User: The surface my minibinder covers on HycI, a hydrogenase maturation peptidase from Halococcoides cellulosivorans, is mostly helical and mixes hydrophobic and charged side chains. How does the 84-residue binder sit there?

Target: MGGPRSAGVSDIVPSARPLVVLGVGSGQGDDRAGVALVDRLEAMDPPDVTAIAGGVAPENYTGPIREADPRAILVVDAVESGADPGAIGAFGIDDLRMGSISTHSAPPTMLVDFLEGTTDATVSLVGIQPATLDGATLSVPVARAVEALATTIASPREGV

Starting binder: GREKREEARELLKELIPDYDEDDIDFLMRFFDEFFDDDDEEFFEELREAFKEIREERDENGDLDISQLLFKLMMAMREVKEEFQ

This is the structural model for those sequences.
């Protein structure tokens, strides 16, 4: 059915390095997806990737983000988009400004503007469709999405 | 107009220790986005908001430069929202 597809994820995840991965979200249910991705990346420790758990206050980490001097910044959050749970999708800053998508703990659009304006990096926004926002653990489809993202980030494709 | 833009730039340089010109340029591009006309009242409110940020920094100490830049950017938006 609509299970996670790591091959499609490689088109969404930036290949440029150094990469900052900024995980956004609370500690409740699938809203933990961004932070869970950071935890997974810290355990894998891939080269030229700095994973930062921004949580509910990602604006507090602008210093460490800029100090990493990234070529790309990937912001990962749980995003309600009407897709099947665990679906991974890219979205742009205009989607946030226009309210086309909804996120429980979205980074402020001003933070994205700031990061793009004060670093040489391009900011990419990636959302994971939650199944539930309750509970202490990730739902199965969201946990699979997190693993697919982590695997793709740790093994970037160069070219074809 | 232009005189207010130059005054804003100098104020930002005073507020940010050891400023990086690229950071000042970013804040000025953001200022230009919100500063629609030469409204003296709008500019005076902005000056007061920046002064409050400076006083907060002086009293509390340890705001890092990136957080200061972000607070100044957010202050510009907040003042703009109060005027429209």
């Amino acid at each position: 059915m609509g299970g996670p597809r790591s091959a499609g994820v490689s088109d969404i995840v930036p290949s440029a390095r150094p990469l900052v991965v900024l995980g956004v979200g609370s500690g409740q249910g699938d809203d933990r997806a961004g932070v869970a991705l950071v935890d997974r990346l810290e355990a894998m420790d891939p080269p030229d990737v700095t994973a930062i758990a921004g949580g509910v206050a990602p604006e507090n980490y602008t210093g460490p983000i800029r100090e990493a001097d990234p070529r790309a910044i990937l912001v990962v959050d749980a995003v309600e988009s009407g897709a099947d749970p665990g679906a991974i999708g890219a979205f742009g800053i205009d989607d946030l400004r226009m309210g086309s998508i909804s996120t429980h703990s979205a980074p402020p659009t001003m933070l994205v503007d700031f990061l793009e304006g004060t670093t040489d990096a391009t900011v990419s926004l990636v959302g994971i469709q939650p199944a539930t926002l309750d509970g202490a653990t990730l739902s199965v489809p969201v946990a699979r999405a997190v693993e697919a993202l982590a695997t793709t980030i740790a093994s970037p494709r160069e070219g074809v | 107009g232009r005189e207010k833009r130059e005054e804003a730039r100098e104020l930002l340089k005073e507020l940010i220790p050891d400023y990086d010109e690229d950071d000042i340029d970013f804040l000025m591009r953001f200022f230009d986005e919100f500063f629609d006309d030469d409204d003296e009242e709008f500019f005076e409110e902005l000056r007061e908001a920046f002064k409050e940020i400076r006083e907060e920094r002086d009293e509390n100490g340890d705001l890092d430069i990136s957080q200061l830049l972000f607070k100044l950017m957010m202050a510009m938006r907040e003042v703009k929202e109060e005027f429209q």

Model: From the binder's helix 2, Asp23 forms a salt bridge with target Arg66, Phe26 lies against Asp113, Phe114, Gly117 and Thr118, and Phe30 meets Met110. From helix 4, Ser66 touches target Thr62 and hydrogen-bonds to Arg66, while Leu69, Phe70, Met73, Met74 and Arg77 together cover target Glu59, Met110, Leu111 and Phe114.

All structures and outcomes here are computed, not measured. Each trial is compared with the parent sequence, the best design so far.

User: Tell me plainly whether D23W+S66I+L69Y helps or harms binding.

Model: It harms predicted binding severely, leaving no reliable pose. The swaps remove both polar partners of target Arg66 and enlarge a side chain facing Phe114; any of them could be responsible.

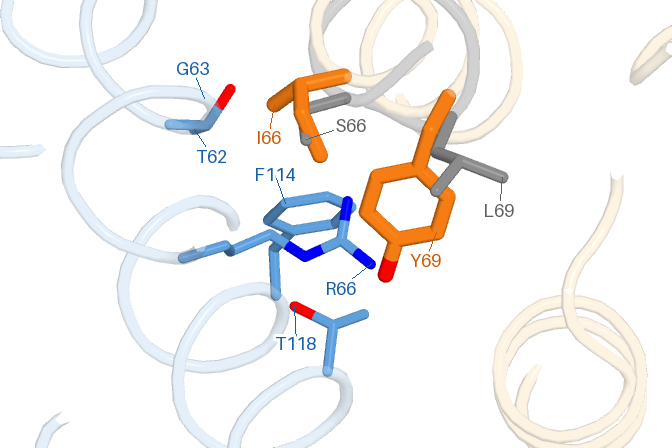
S66I and L69Y overlaid on the parent pose, with old side chains gray, new ones orange, and target residues, including Arg66 and Phe114, blue. Here and below, any dashes link polar atoms that lie close in one sampled model; only those that persist from model to model count as bonds in the text.

User: Is the effect of D22R+R77S on affinity positive, negative, or null?

Model: Positive in the prediction, so both swaps carry forward. Binder Asp22 has no stable contact, whereas Arg22 forms a salt bridge with target Asp120. Ser77 touches target Met110, as the arginine does. The new charge pair plausibly explains the gain, though neither swap is tested alone.

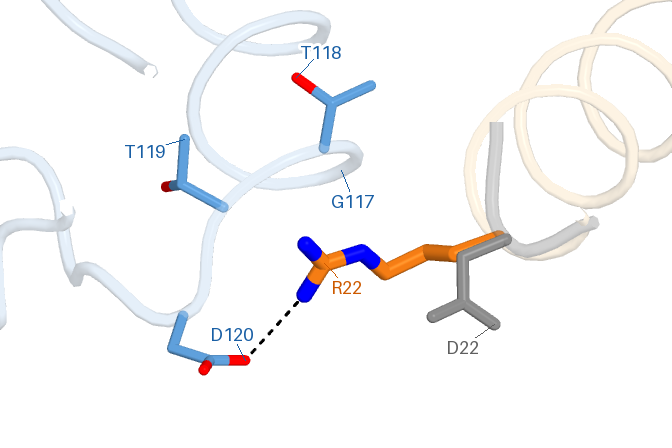
D22R beside target Thr118, Thr119 and Asp120.

User: I need a binder at least as good as the parent sequence. Does R22Q+F30I+S66L clear that bar?

Model: No, it is predicted to fall far short, with no dependable placement. The binder gives up its charge facing target Asp120, its ring against Met110 and its hydroxyl near Arg66, so the cause is unresolved.

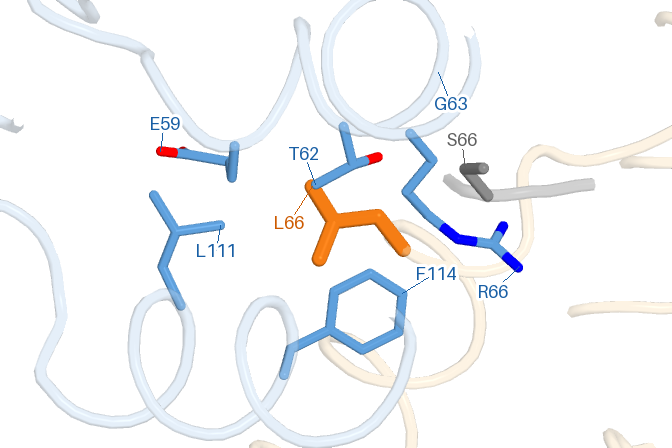
S66L overlaid on the parent pose near target Thr62 and Arg66.

User: Assume R22K+D23E+F70P is introduced. Is binding predicted to drop?

Model: Yes, sharply, and the pose becomes uncertain. The first two swaps preserve charge but alter reach. Proline removes the ring lying against target Glu59, Leu111 and Phe114, and may also distort the binder's helix 4.

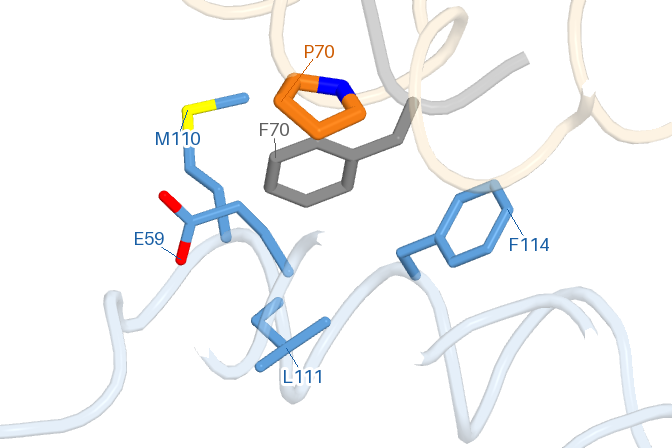
F70P overlaid on the parent pose near target Leu111 and Phe114.

User: Suppose D64V+F70H goes into the binder. What happens?

Model: Predicted binding weakens greatly, and no convincing complex emerges. Binder Asp64, in a loop, only grazes target Gly63, while histidine puts a smaller, more polar ring at a largely hydrophobic contact. Either swap could matter.

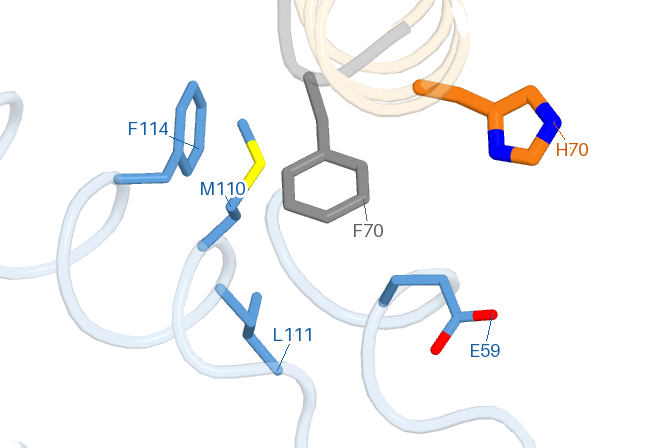
F70H overlaid on the parent pose near target Glu59 and Phe114.

User: Could R22Y+F70L boost binding?

Model: No, modelled binding falls steeply, without a trustworthy pose. Tyrosine cannot keep the salt bridge to target Asp120, and leucine, although hydrophobic, may not fill the space binder Phe70 occupies.

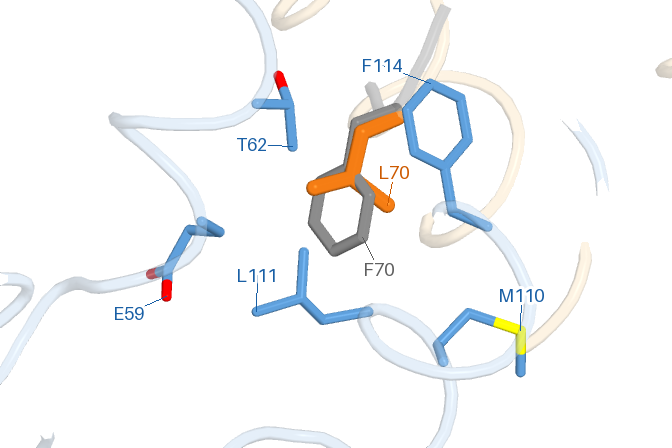
F70L with target Glu59, Leu111 and Phe114.

User: Does R29A+F70Q help or harm?

Model: It harms predicted binding badly, and the binder's placement is unclear. Binder Arg29 only brushes target Gly117, making the loss of the Phe70 ring the likelier cause, though this trial cannot separate them.

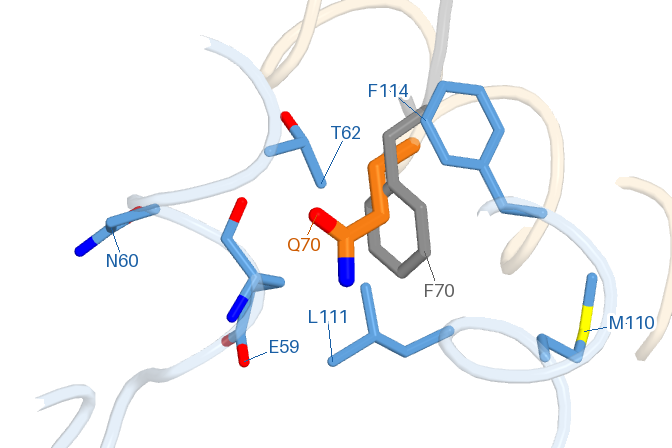
F70Q overlaid on the parent pose near target Glu59, Leu111 and Phe114.

User: Is the effect of F30Q+L46V positive, negative, or null?

Model: Roughly null by computation, so the parent sequence stays. Binder Gln30 loses the phenylalanine's contact with target Met110, position 46 has no stable target contact either way, and Arg22 gains one with target Thr118. Phe30 seems dispensable in this setting.

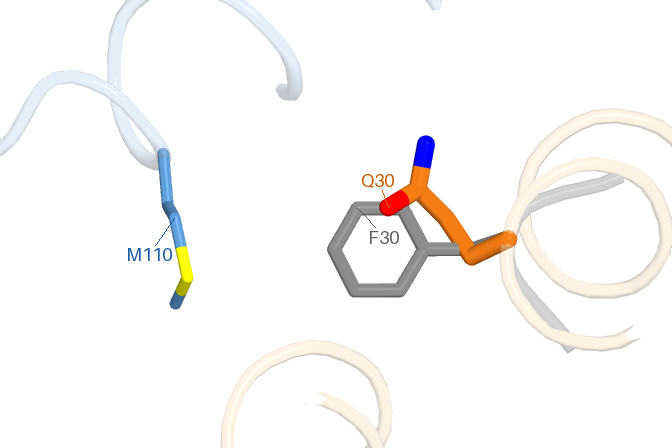
F30Q beside target Met110.

User: Does F70E at least match the parent sequence?

Model: No, predicted binding is far weaker, with no reliable pose. This single swap isolates binder position 70. Glutamate probably suffers both from losing the ring's packing and from bringing negative charge near target Glu59 and hydrophobic Leu111 and Phe114.

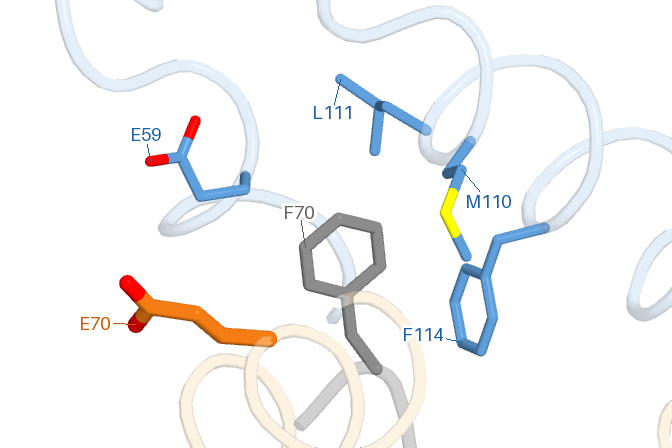
F70E overlaid on the parent pose near target Glu59, Leu111 and Phe114.

User: With R22E+Q67A, is binding predicted to drop?

Model: Yes, it is predicted to drop. Binder Glu22 loses the salt bridge to target Asp120, whose charge it now shares. Binder Gln67 hydrogen-bonds to the backbone of target Asn60, whereas alanine merely skims Glu59, Asn60 and Thr62. Both lost polar links may contribute.

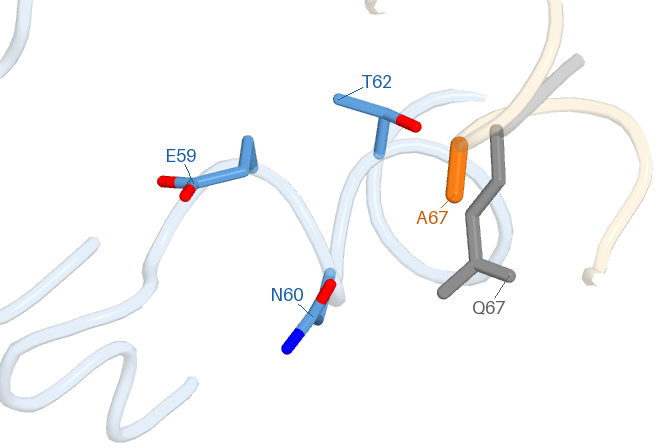
Q67A beside target Glu59, Asn60 and Thr62.

User: Suppose F70Y is introduced. What happens to binding?

Model: It is expected to improve, and Tyr70 joins the parent sequence. The ring keeps its contacts with target Glu59, Leu111 and Phe114 and adds Thr62. Binder Gln67 also moves its hydrogen bond from target Asn60 to Thr62. Tyrosine seems to suit a hydrophobic patch with a polar rim.

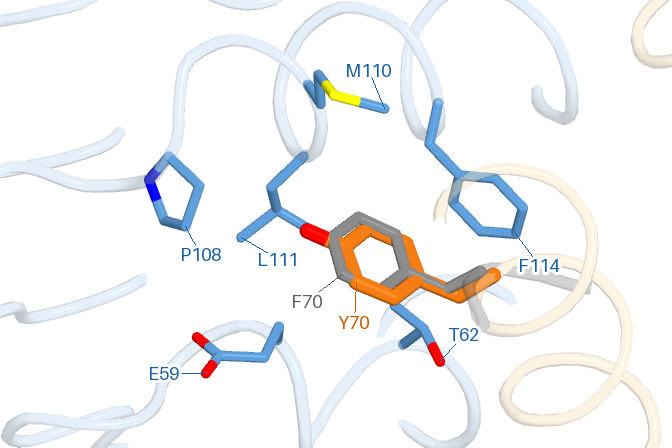
F70Y among target Glu59, Thr62, Leu111 and Phe114.

User: Could G1P+E7R+M73L strengthen binding?

Model: No, it reduces predicted binding. Binder positions 1 and 7 make no lasting target contact, and Leu73 touches target Met110 and Phe114 as methionine does. Binder Tyr70 loses contact with target Thr62, which may matter, but no single swap can be blamed.

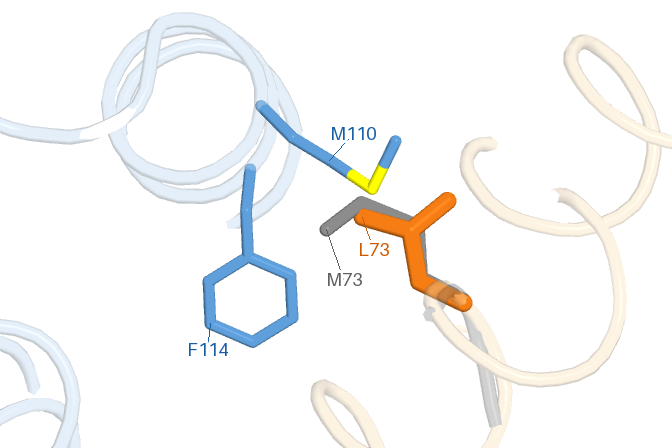
M73L against target Met110 and Phe114.

User: Plainly, does D64M help or harm?

Model: It harms modelled binding greatly, leaving the pose unresolved. Binder Asp64 only grazes target Thr62 and Gly63, so contacts do not explain this. Aspartate might stabilize the loop leading into helix 4.

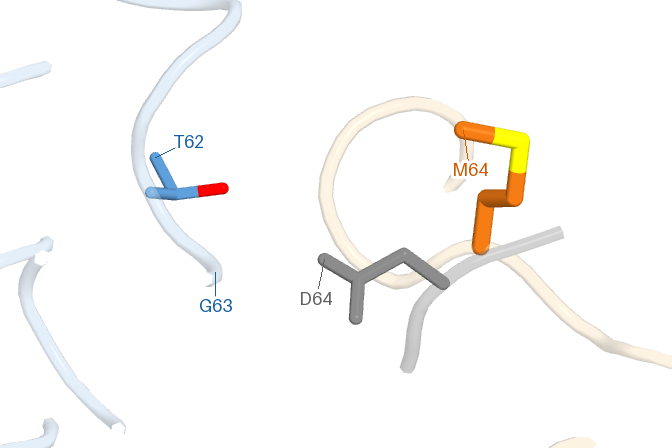
D64M overlaid on the parent pose near target Thr62 and Gly63.

User: Is R22N+M73I positive, negative, or null for affinity?

Model: Strongly negative in the prediction, with no credible placement. Asparagine lacks the reach and charge that binder Arg22 brings to target Thr118, Thr119 and Asp120. Beta-branched isoleucine may also fit poorly where binder Met73 meets target Met110 and Phe114.

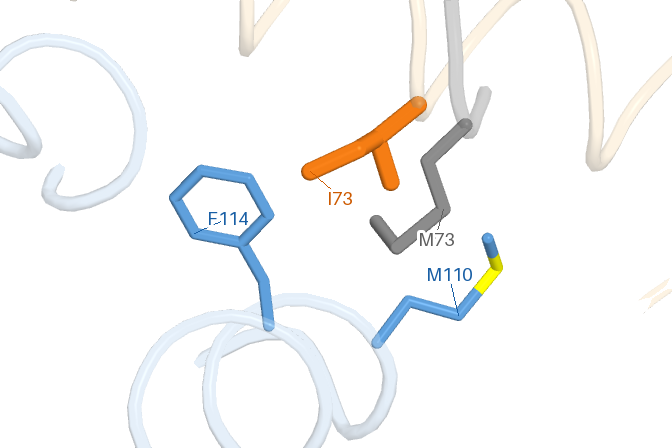
M73I overlaid on the parent pose near target Met110 and Phe114.

User: I need to at least equal the parent sequence. Does D38N+R57A+E81A manage that?

Model: Yes, it is predicted to surpass it, and all three swaps carry forward. None of these positions holds a target contact before or after. Binder Arg22 gains a hydrogen bond to the backbone of target Thr118, but the contacts do not reveal how the swaps help.

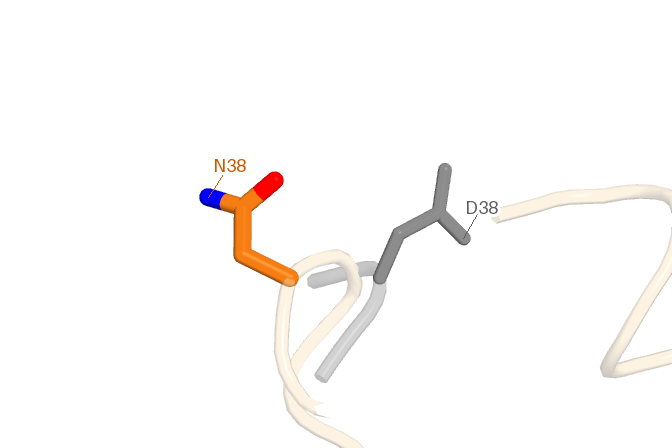
D38N, with no target residue near enough to draw.

User: Assume L69A is introduced. Does predicted binding drop?

Model: Yes, it drops. Binder Ala69 still touches target Phe114, but presumably buries less of its ring than leucine does. Elsewhere, binder Ser66 gains a hydrogen bond to target Thr62, and Arg22 loses contact with target Thr119.

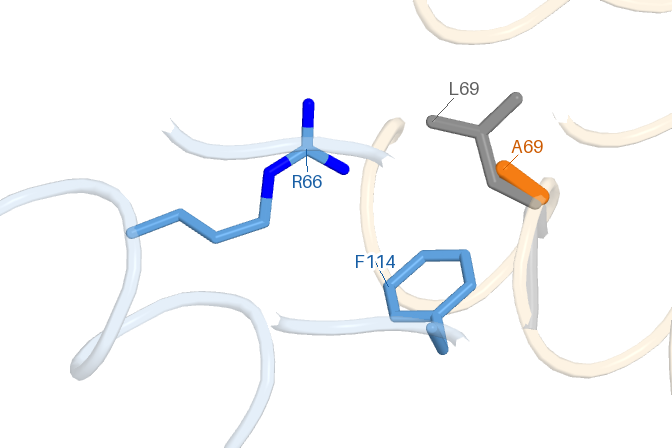
L69A near target Arg66 and Phe114.

User: What happens if E55A+M73L+S77H is introduced?

Model: Predicted binding changes little, so the parent sequence stays. Binder position 55 remains without a stable contact, Leu73 still meets target Met110 and Phe114, and His77 still meets Met110. That methionine gains contact with binder Tyr70 and loses it with Phe30.

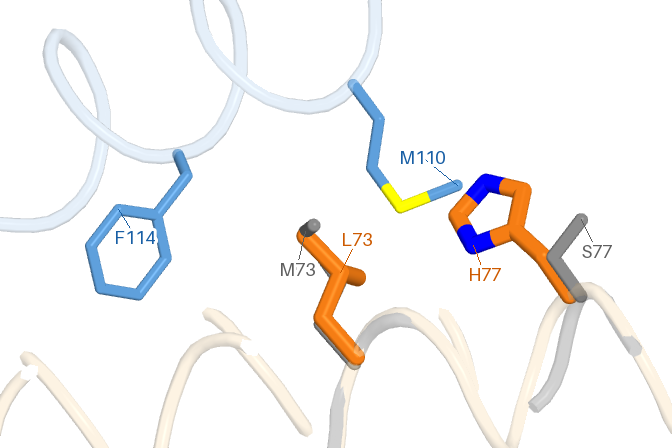
M73L and S77H beside target Met110 and Phe114.

User: Which design is best overall, and what does this target want?

Model: The best carries D22R+D38N+R57A+F70Y+R77S+E81A. Its interface is confidently modelled, and its predicted binding is far better than the starting binder's.

Final binder: GREKREEARELLKELIPDYDERDIDFLMRFFDEFFDDNDEEFFEELREAFKEIREEADENGDLDISQLLYKLMMAMSEVKAEFQ

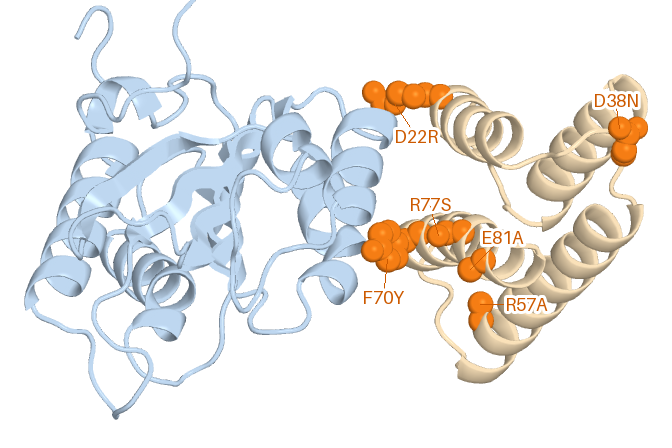
The final complex, with the target pale blue, the binder pale orange and changed side chains as orange spheres.

The predictions favor a hydrophobic core over target Met110, Leu111 and Phe114. Binder position 70 does best with an aromatic ring, tyrosine ahead of phenylalanine, and position 69 with leucine rather than alanine. Binder Phe26, Met73 and Met74 add packing, although 26 and 74 are untested and 73 is never changed alone. Positions 30 and 77 appear more tolerant.

Around that core, the favored binder pairs Arg22 with target Asp120, Asp23 and Ser66 with target Arg66, and Gln67 with target Thr62 and the Glu59 backbone, though support for these comes from combined swaps. The predictions argue against glutamate at binder position 70 and methionine in place of Asp64 and, less directly, against small or nonaromatic residues at 70 or stripping away those polar partners.